A tyrosine marks this site on the GCN5-related N-acetyltransferase from Shewanella. It lies in a strand, and the C-terminal tail of an 83-residue minibinder runs alongside, hydrogen bonding to its backbone. All structures and binding outcomes here are model predictions, and none comes from an assay.

Target sequence: MTTKSSLPTSSLFETAFSSQRLNISPMPKFDHFQAQSVTQDPDKENAMIAEVMALLTPAATAYLPSEWLELNSITATKSWYQQRGNEGGFYGIRLKPDDRLVGLVFLSHVTDENSAMHIGYLLQESCWGQGYGSELIAAIITWASLQPNIHTLIAGVEADNHASIAVLKKNGFKSQSSNTASSTLFLQRQIDNSK

Starting binder: MKILASVKFEVDSDTEEVKVTNEDGLTVDVIYEDGEVIVTLRDKNGELADEGYEVYVGNRKEGDKTKVVVHVYEKSSVWKANQ

The predicted pose of the binder on its target:
């Protein structure tokens, strides 16, 4: 008996989208510690986990939770992967045309009143400085504008992560006036989804 | 991301204060004053709870009123932009 279970037949986080150079799609499910996935192939599962593990370098995770730096085995990374899939939207960023995994996007729809969605992401170091961050954010904005209940995008960023702040501000994100003890800046952008 | 508490209210004056306490005894005290939002967190013992949390503050005008939203997150669960 599950009183808190949600079994979406159609959910916000099932739709892939793309940009000029990027395909952004939900990461494959490996089920929540249970053998009920539609496809279970241990070799493919381990290959995917190894691919993700290769993304989680110190540089790529520098402004993310410090416990993510301790993912140094297939087992630890698999556990982490499953947790990310249970927290909301968990997307892979794949570079066209060979669909190599180059990053991850984390999405959470957090409130009905503002209909806000929190975003987080990382890109592997080899993709930095080539406009992929701005291209990704623009693609997320376009995707969000097609959703009926997303009116605000929110991105958390460490105050000294100037590159990411610049990318967000270039895409119309702005800070709010507040007085908190948080080291994280939360920037937000309104989404016009009039159709 | 793991929300530990949320505070939501509408303001049609220059000041307003709202407090919410969650099931674990965490109290979120939100003061809106002249366009500024001030958030104080206190644990179940009434002491300042200034570690382990991240606080999102949003406000939005709807007509003549301002809606204020505050979310308190477990710090280890907050996703951020990087590059």
């Amino acid at each position: 008996m599950t009183t808190k279970s949600s079994l979406p037949t159609s959910s916000l986080f099932e739709t892939a989208f793309s940009s000029q150079r990027l395909n952004i799609s939900p990461m494959p499910k490996f089920d929540h510690f249970q053998a009920q996935s539609v496809t279970q192939d241990p070799d493919k599962e381990n290959a995917m986990i190894a691919e993700v593990m290769a993304l989680l370098t110190p540089a790529a995770t520098a402004y993310l939770p410090s416990e993510w730096l301790e993912l140094n085995s297939i087992t630890a990374t698999k556990s982490w992967y499953q947790q990310r899939g249970n927290e909301g939207g968990f997307y892979g960023i794949r570079l066209k045309p060979d669909d190599r995994l180059v990053g991850l996007v984390f999405l959470s729809h957090v409130t009905d009143e503002n209909s806000a969605m929190h975003i987080g992401y990382l890109l592997q170091e080899s993709c930095w400085g080539q406009g992929y961050g701005s291209e990704l954010i623009a693609a997320i904005i376009t995707w969000a504008s097609l959703q009926p209940n997303i009116h605000t995008l929110i991105a958390g960023v460490e105050a000294d992560n100037h590159a990411s702040i610049a990318v967000l501000k270039k895409n119309g994100f702005k800070s709010q006036s507040s007085n908190t003890a948080s080291s994280t800046l939360f920037l937000q952008r309104q989404i016009d989804n009039s159709k | 991301m793991k929300i530990l508490a949320s505070v939501k209210f509408e303001v049609d004056s220059d000041t307003e204060e709202v407090k919410v306490t969650n099931e674990d005894g965490l109290t979120v005290d939100v003061i809106y004053e002249d366009g500024e939002v001030i958030v104080t967190l206190r644990d179940k013992n009434g002491e300042l709870a200034d570690e382990g949390y991240e606080v999102y503050v949003g406000n939005r005008k709807e007509g003549d009123k301002t809606k204020v939203v505050v979310h308190v997150y477990e710090k280890s669960s907050v996703w951020k932009a990087n590059q």

That tyrosine is target Y121. Each mutant is made from, and compared with, the template, meaning the best design so far.

V55L lengthens a valine in the binder's fifth strand that rests against target T180. The mutant ranks worse and cannot be placed on the target with confidence. Leucine may suit this strand less well than a β-branched residue, but there are no reliable contacts to check.

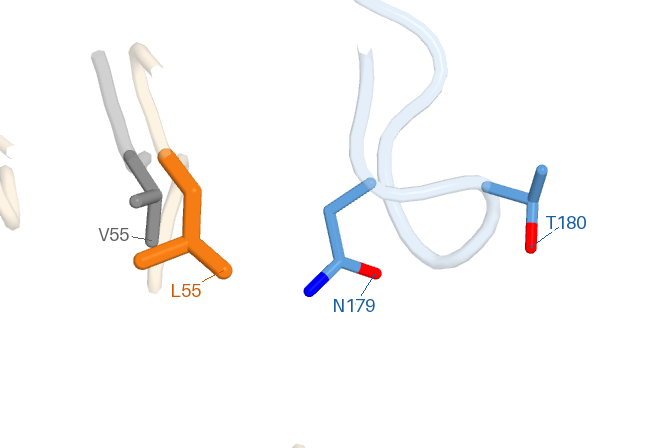
Binder V55L beside target N179 and T180, with the old side chain gray, the new one orange and target residues blue. Only one of the repeated predictions is pictured each time, with dashes for its possible hydrogen bonds; the text follows the consensus of the predictions, so the two can differ.

Y73E puts an acid in the binder's sixth strand, where the tyrosine only grazes target V110 and H118. The predicted effect is negative. No dependable binding pose emerges, and such light contacts do not explain why; the ring may support the binder's own fold.

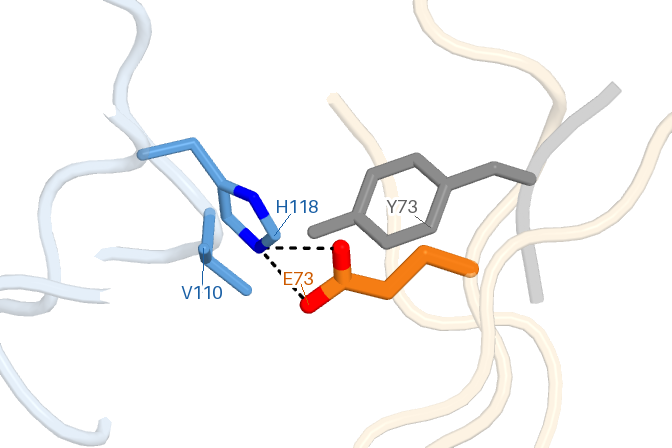
Binder Y73E with target V110 and H118.

E54L+K80D changes two binder residues near target E158. E54, in the fifth strand, shares its charge and hydrogen bonds to target S182 and T184. K80, in the tail, forms a salt bridge with it, contacts target G156 and T184, and pairs with the Y121 backbone. Computed binding goes down, and the pose becomes uncertain. Repulsion between D80 and the target acid is plausible, though the two replacements cannot be separated.

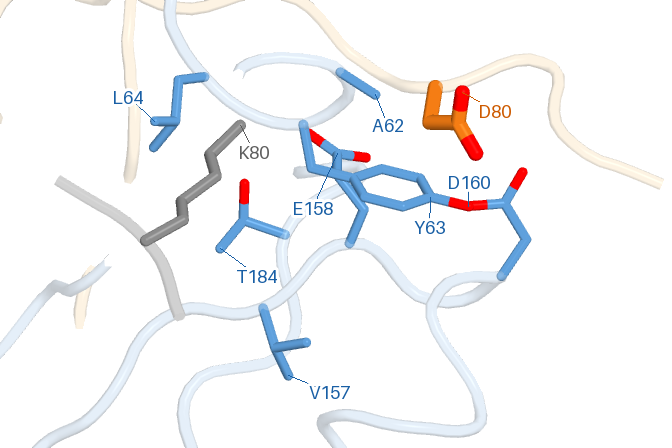
Binder K80D, laid onto the template's pose, among target Y63, L64, E158, D160 and T184.

N59H replaces a fifth-strand asparagine that brushes target Q176. The ranking is about the same, so the template stays. Histidine lies against Q176 and makes hydrogen bonds with it and the target S177 backbone, which perhaps only replace bonds to water.

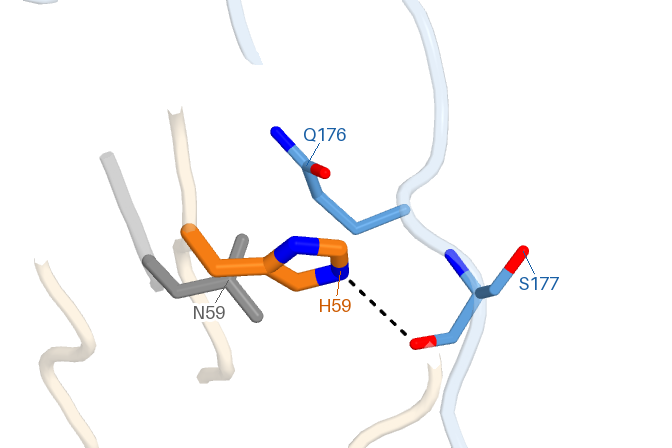
Binder N59H with target Q176 and S177.

W79Y alters the tail tryptophan that sits against target W68, E87, F106, L107 and S108. The replacement is predicted to stabilize the complex, and this mutant becomes the template. Tyrosine gives up W68 but keeps the strand contacts from F106 to S108 and hydrogen bonds to E87, while binder M1 gains contact with target S108. The smaller aromatic ring may fit this surface better, with possible help from its hydroxyl.

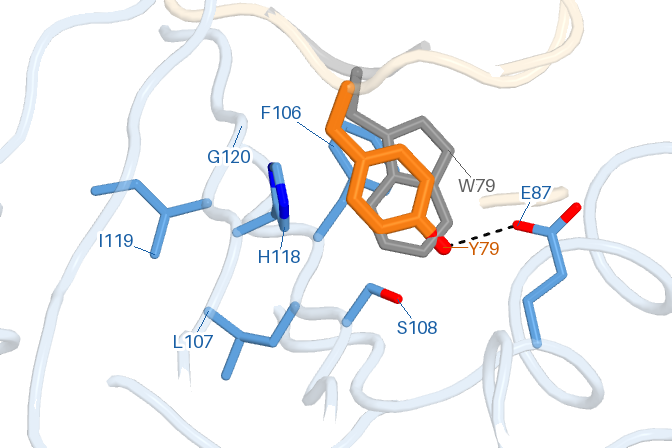
Binder W79Y against target E87, F106, L107 and S108.

V37I enlarges a fourth-strand valine that, in this template, lightly touches target S177 and N179. The predicted effect is neutral, and valine is retained. Isoleucine only skims target S178, so its extra carbon probably finds little to bury. Elsewhere, binder K8 loses its salt bridge to target E113.

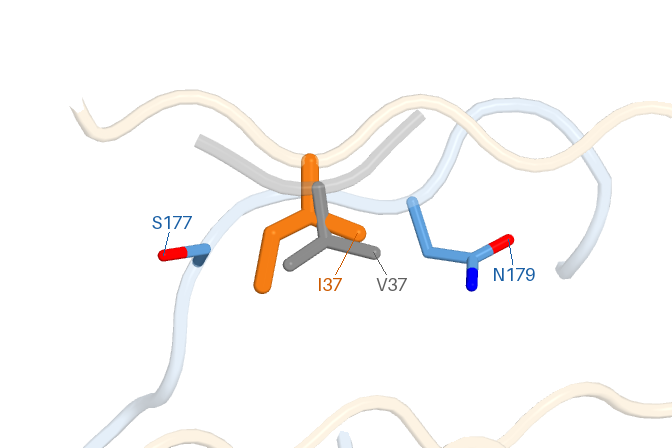
Binder V37I near target S177 and N179.

I38Y+Y79M changes a fourth-strand isoleucine that hardly reaches target N179, together with the tail tyrosine that engages target E87 and F106 to S108. The pair ranks worse. Binder Y38 settles against N179, and binder E36 and V39 gain hydrogen bonds to the same target loop, but M79 holds only F106. Losing the ring at 79 is the likelier cause, although neither replacement is tested alone.

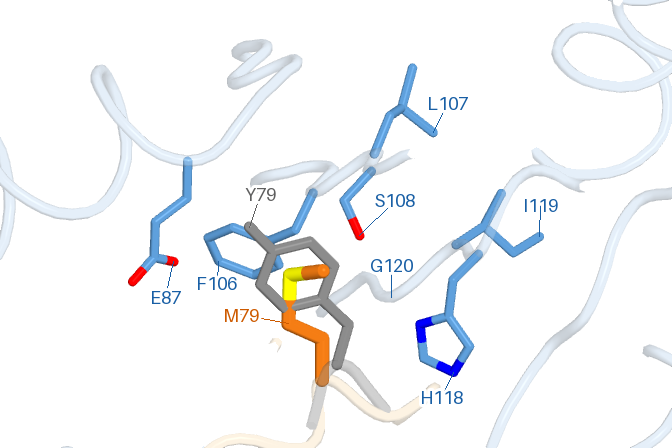
Binder Y79M with target E87, F106, L107 and S108.

Y56M swaps a fifth-strand tyrosine that covers target I154 and F186 and hydrogen bonds to target Q188. Computed binding holds about level, and tyrosine stays. Methionine keeps both nonpolar contacts without the hydrogen bond, suggesting that hydrophobic coverage is what matters here.

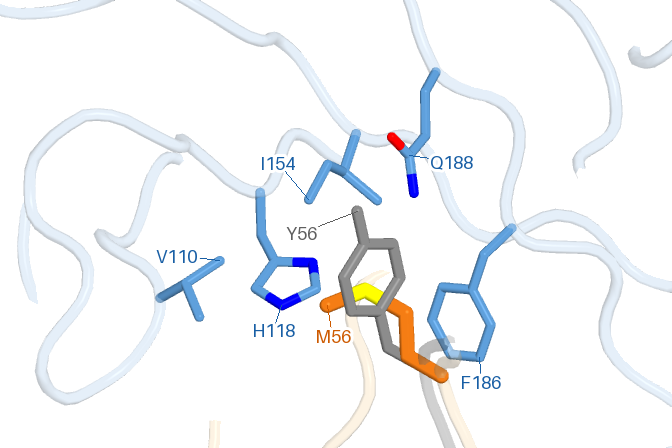
Binder Y56M beside target I154, F186 and Q188.

Q83E makes the binder's terminal side chain acidic. The glutamine leans on target W128, with its backbone bonded to target S164. This replacement is predicted to destabilize the complex. Both contacts persist and hydrogen bonds appear elsewhere, so the contacts do not account for the result. Extra charge beside the terminal carboxylate may be costly.

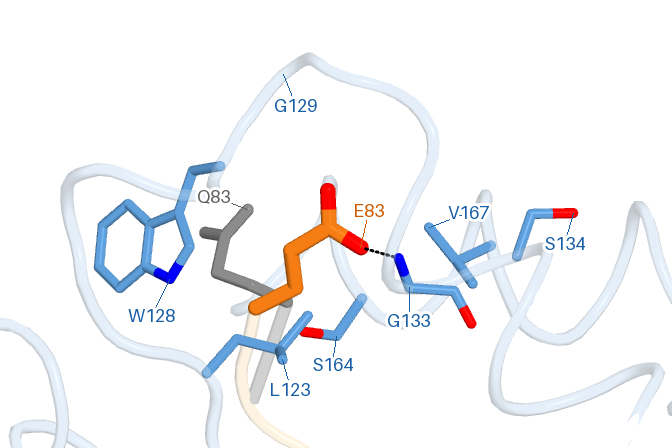
Binder Q83E among target L123, W128, G133 and S164.

V57Q puts a polar side chain in the fifth strand, where valine makes only glancing contact with target Q176 and S177. The mutant ranks about level with the template and is not kept. Glutamine bonds to the S177 backbone, and binder A81 to target N161, but these gains may merely offset the cost of shedding water.

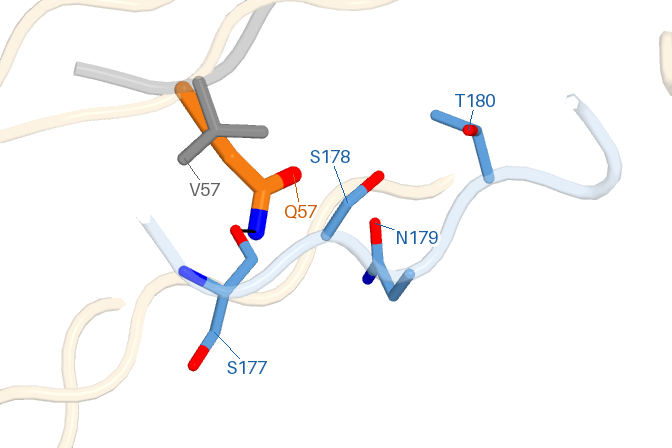
Binder V57Q along target S177, S178, N179 and T180.

E54A trims the binder glutamate that hydrogen bonds to target S182 and T184 while lying close to target E158. Computed binding goes up, and A54 enters the template. Its methyl group fits against target T184 and F186. Binder Y53, V57 and K75 gain hydrogen bonds to target S182, Q176 and S183, respectively, though some other contacts lapse, including the bond from binder K80 to T184. Less repulsion and less bulk probably let the strand settle against the target.

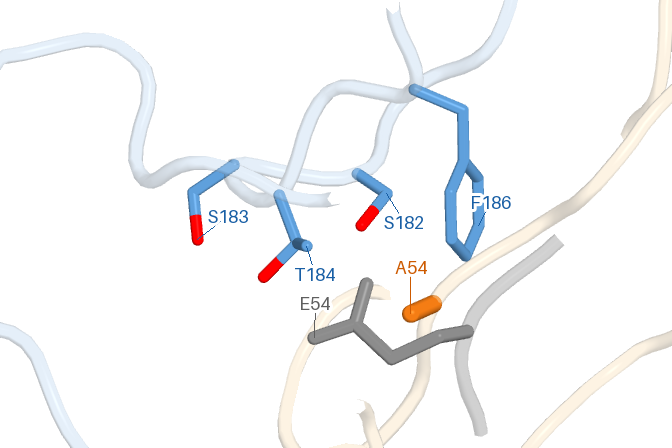
Binder E54A with target S182, S183, T184 and F186.

A54L places a larger hydrophobic group where that alanine meets target T184 and F186. The predicted effect is strongly negative. Leucine touches the same residues, but binder Y53, V55 and A81 lose their respective contacts with target S182, T180 and L168, while binder V69 picks up target N114. The bulk seems to push the interface out of position, so leucine may also have contributed to the E54L+K80D result.

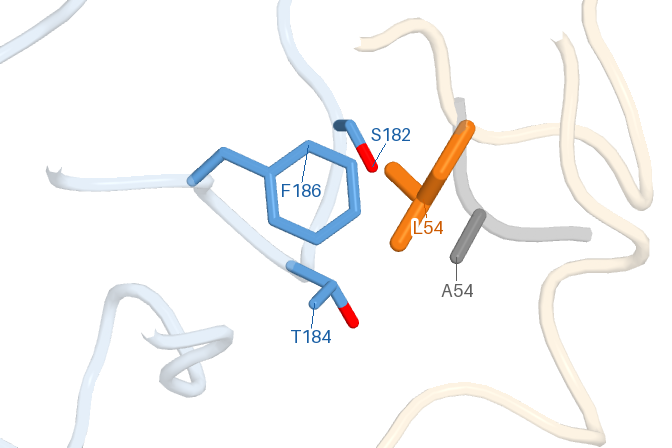
Binder A54L against target S182, T184 and F186.

Y56G+K75R removes a binder ring that now spans target V110, E113, I154 and F186, and exchanges a tail lysine that forms a salt bridge with target E158 and a hydrogen bond with S183. Together they are predicted to destabilize the complex. Arginine preserves the lysine's interactions and adds target T184, whereas glycine scarcely reaches F186. Lost coverage and a more flexible strand at 56 are the probable causes, though the pair leaves this unproven.

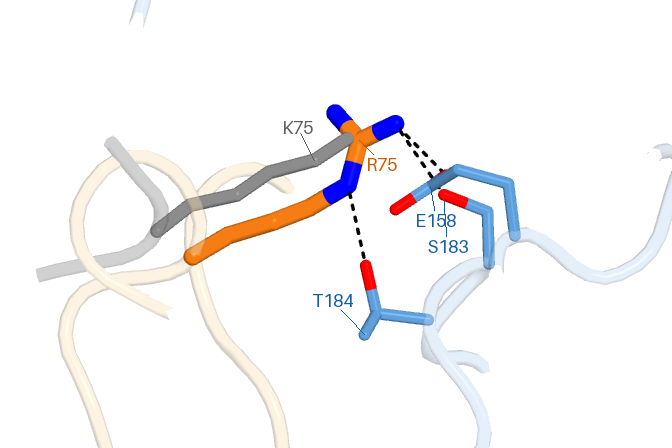
Binder K75R with target E158, S183 and T184.

Y79F+K80Y alters neighboring tail residues. Binder Y79 hydrogen bonds to target E87 and lies along F106 to S108, while binder K80 touches target G156 and pairs its charge with E158. The mutant ranks better and becomes the template. F79 keeps its neighbors without the hydrogen bond. Y80 retains the backbone bond to target Y121, trades the salt bridge for hydrogen bonds to target E158 and T184, and reaches target L64, P65 and V157. That broader packing may outweigh the lost charge pair, but neither replacement can be credited alone.

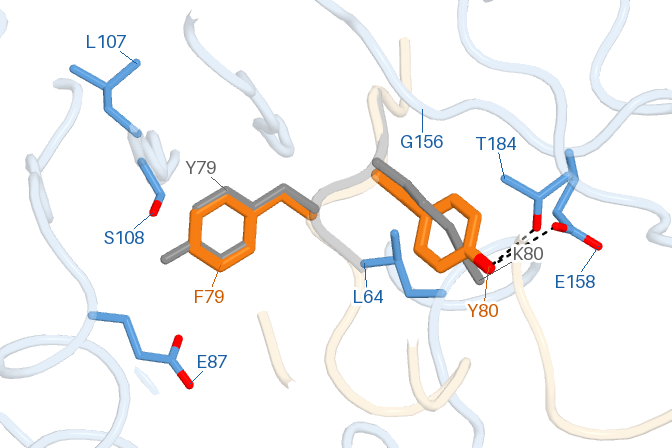
Binder Y79F+K80Y among target L64, E87, L107, S108, E158 and T184.

S76D replaces a tail serine that rests against target E67. Computed binding goes down, so serine stays. Aspartate contacts target P65 but brings its negative charge close to E67, a likely source of repulsion. Binder Y56 and V57 also lose hydrogen bonds to target E113 and Q176, although binder K8 gains a salt bridge to target D112.

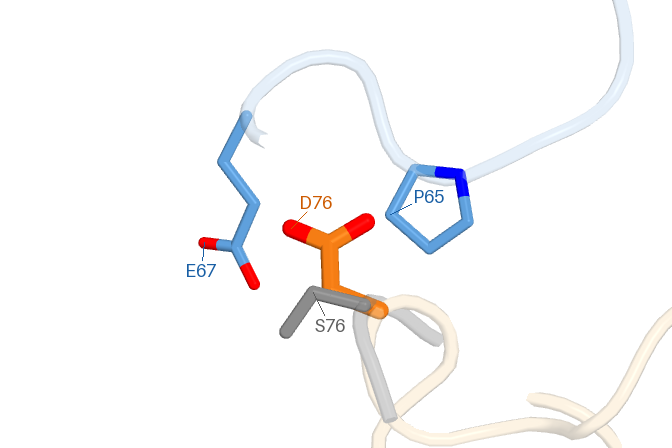
Binder S76D beside target P65 and E67.

The best design carries E54A+W79F+K80Y relative to the start. It ranks far better than the starting binder, and its interface is predicted with confidence.

Final binder: MKILASVKFEVDSDTEEVKVTNEDGLTVDVIYEDGEVIVTLRDKNGELADEGYAVYVGNRKEGDKTKVVVHVYEKSSVFYANQ

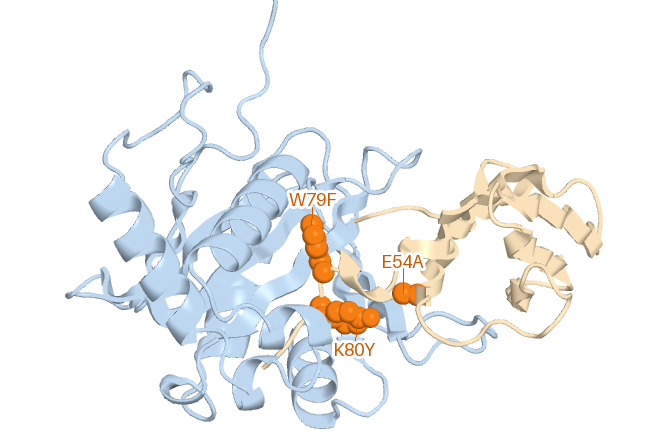
The whole final complex, with the target pale blue, the binder pale orange and side chains that differ from the start as orange spheres.

For this target, the predictions favor a tail whose backbone, at binder positions 80 to 82, hydrogen bonds to target Y121 and G156. They favor a single aromatic ring at binder 79, against target F106 to S108. Alongside phenylalanine there, they favor tyrosine at 80, which combines packing near target L64 and P65 with hydrogen bonds to E158 and T184. Either lysine or arginine at binder 75 can supply a modelled salt bridge to target E158.

The binder's fifth strand carries much of the remaining interface. The predictions prefer a small, uncharged residue at 54, valine over leucine at 55, and a sizable hydrophobic side chain at 56 to cover target I154 and F186. Nearby, binder Y73 meets target H118 and F186 in the final model. Extra hydrogen bonds from binder 57 and 59 bring no clear predicted gain.

The predictions argue most strongly against bulk at binder 54. They also disfavor added acids at a site that already presents target E67, E87 and E158: every mutant that introduces one, at binder 73, 76, 80 or 83, ranks worse, though the replacement at 80 is never tested alone.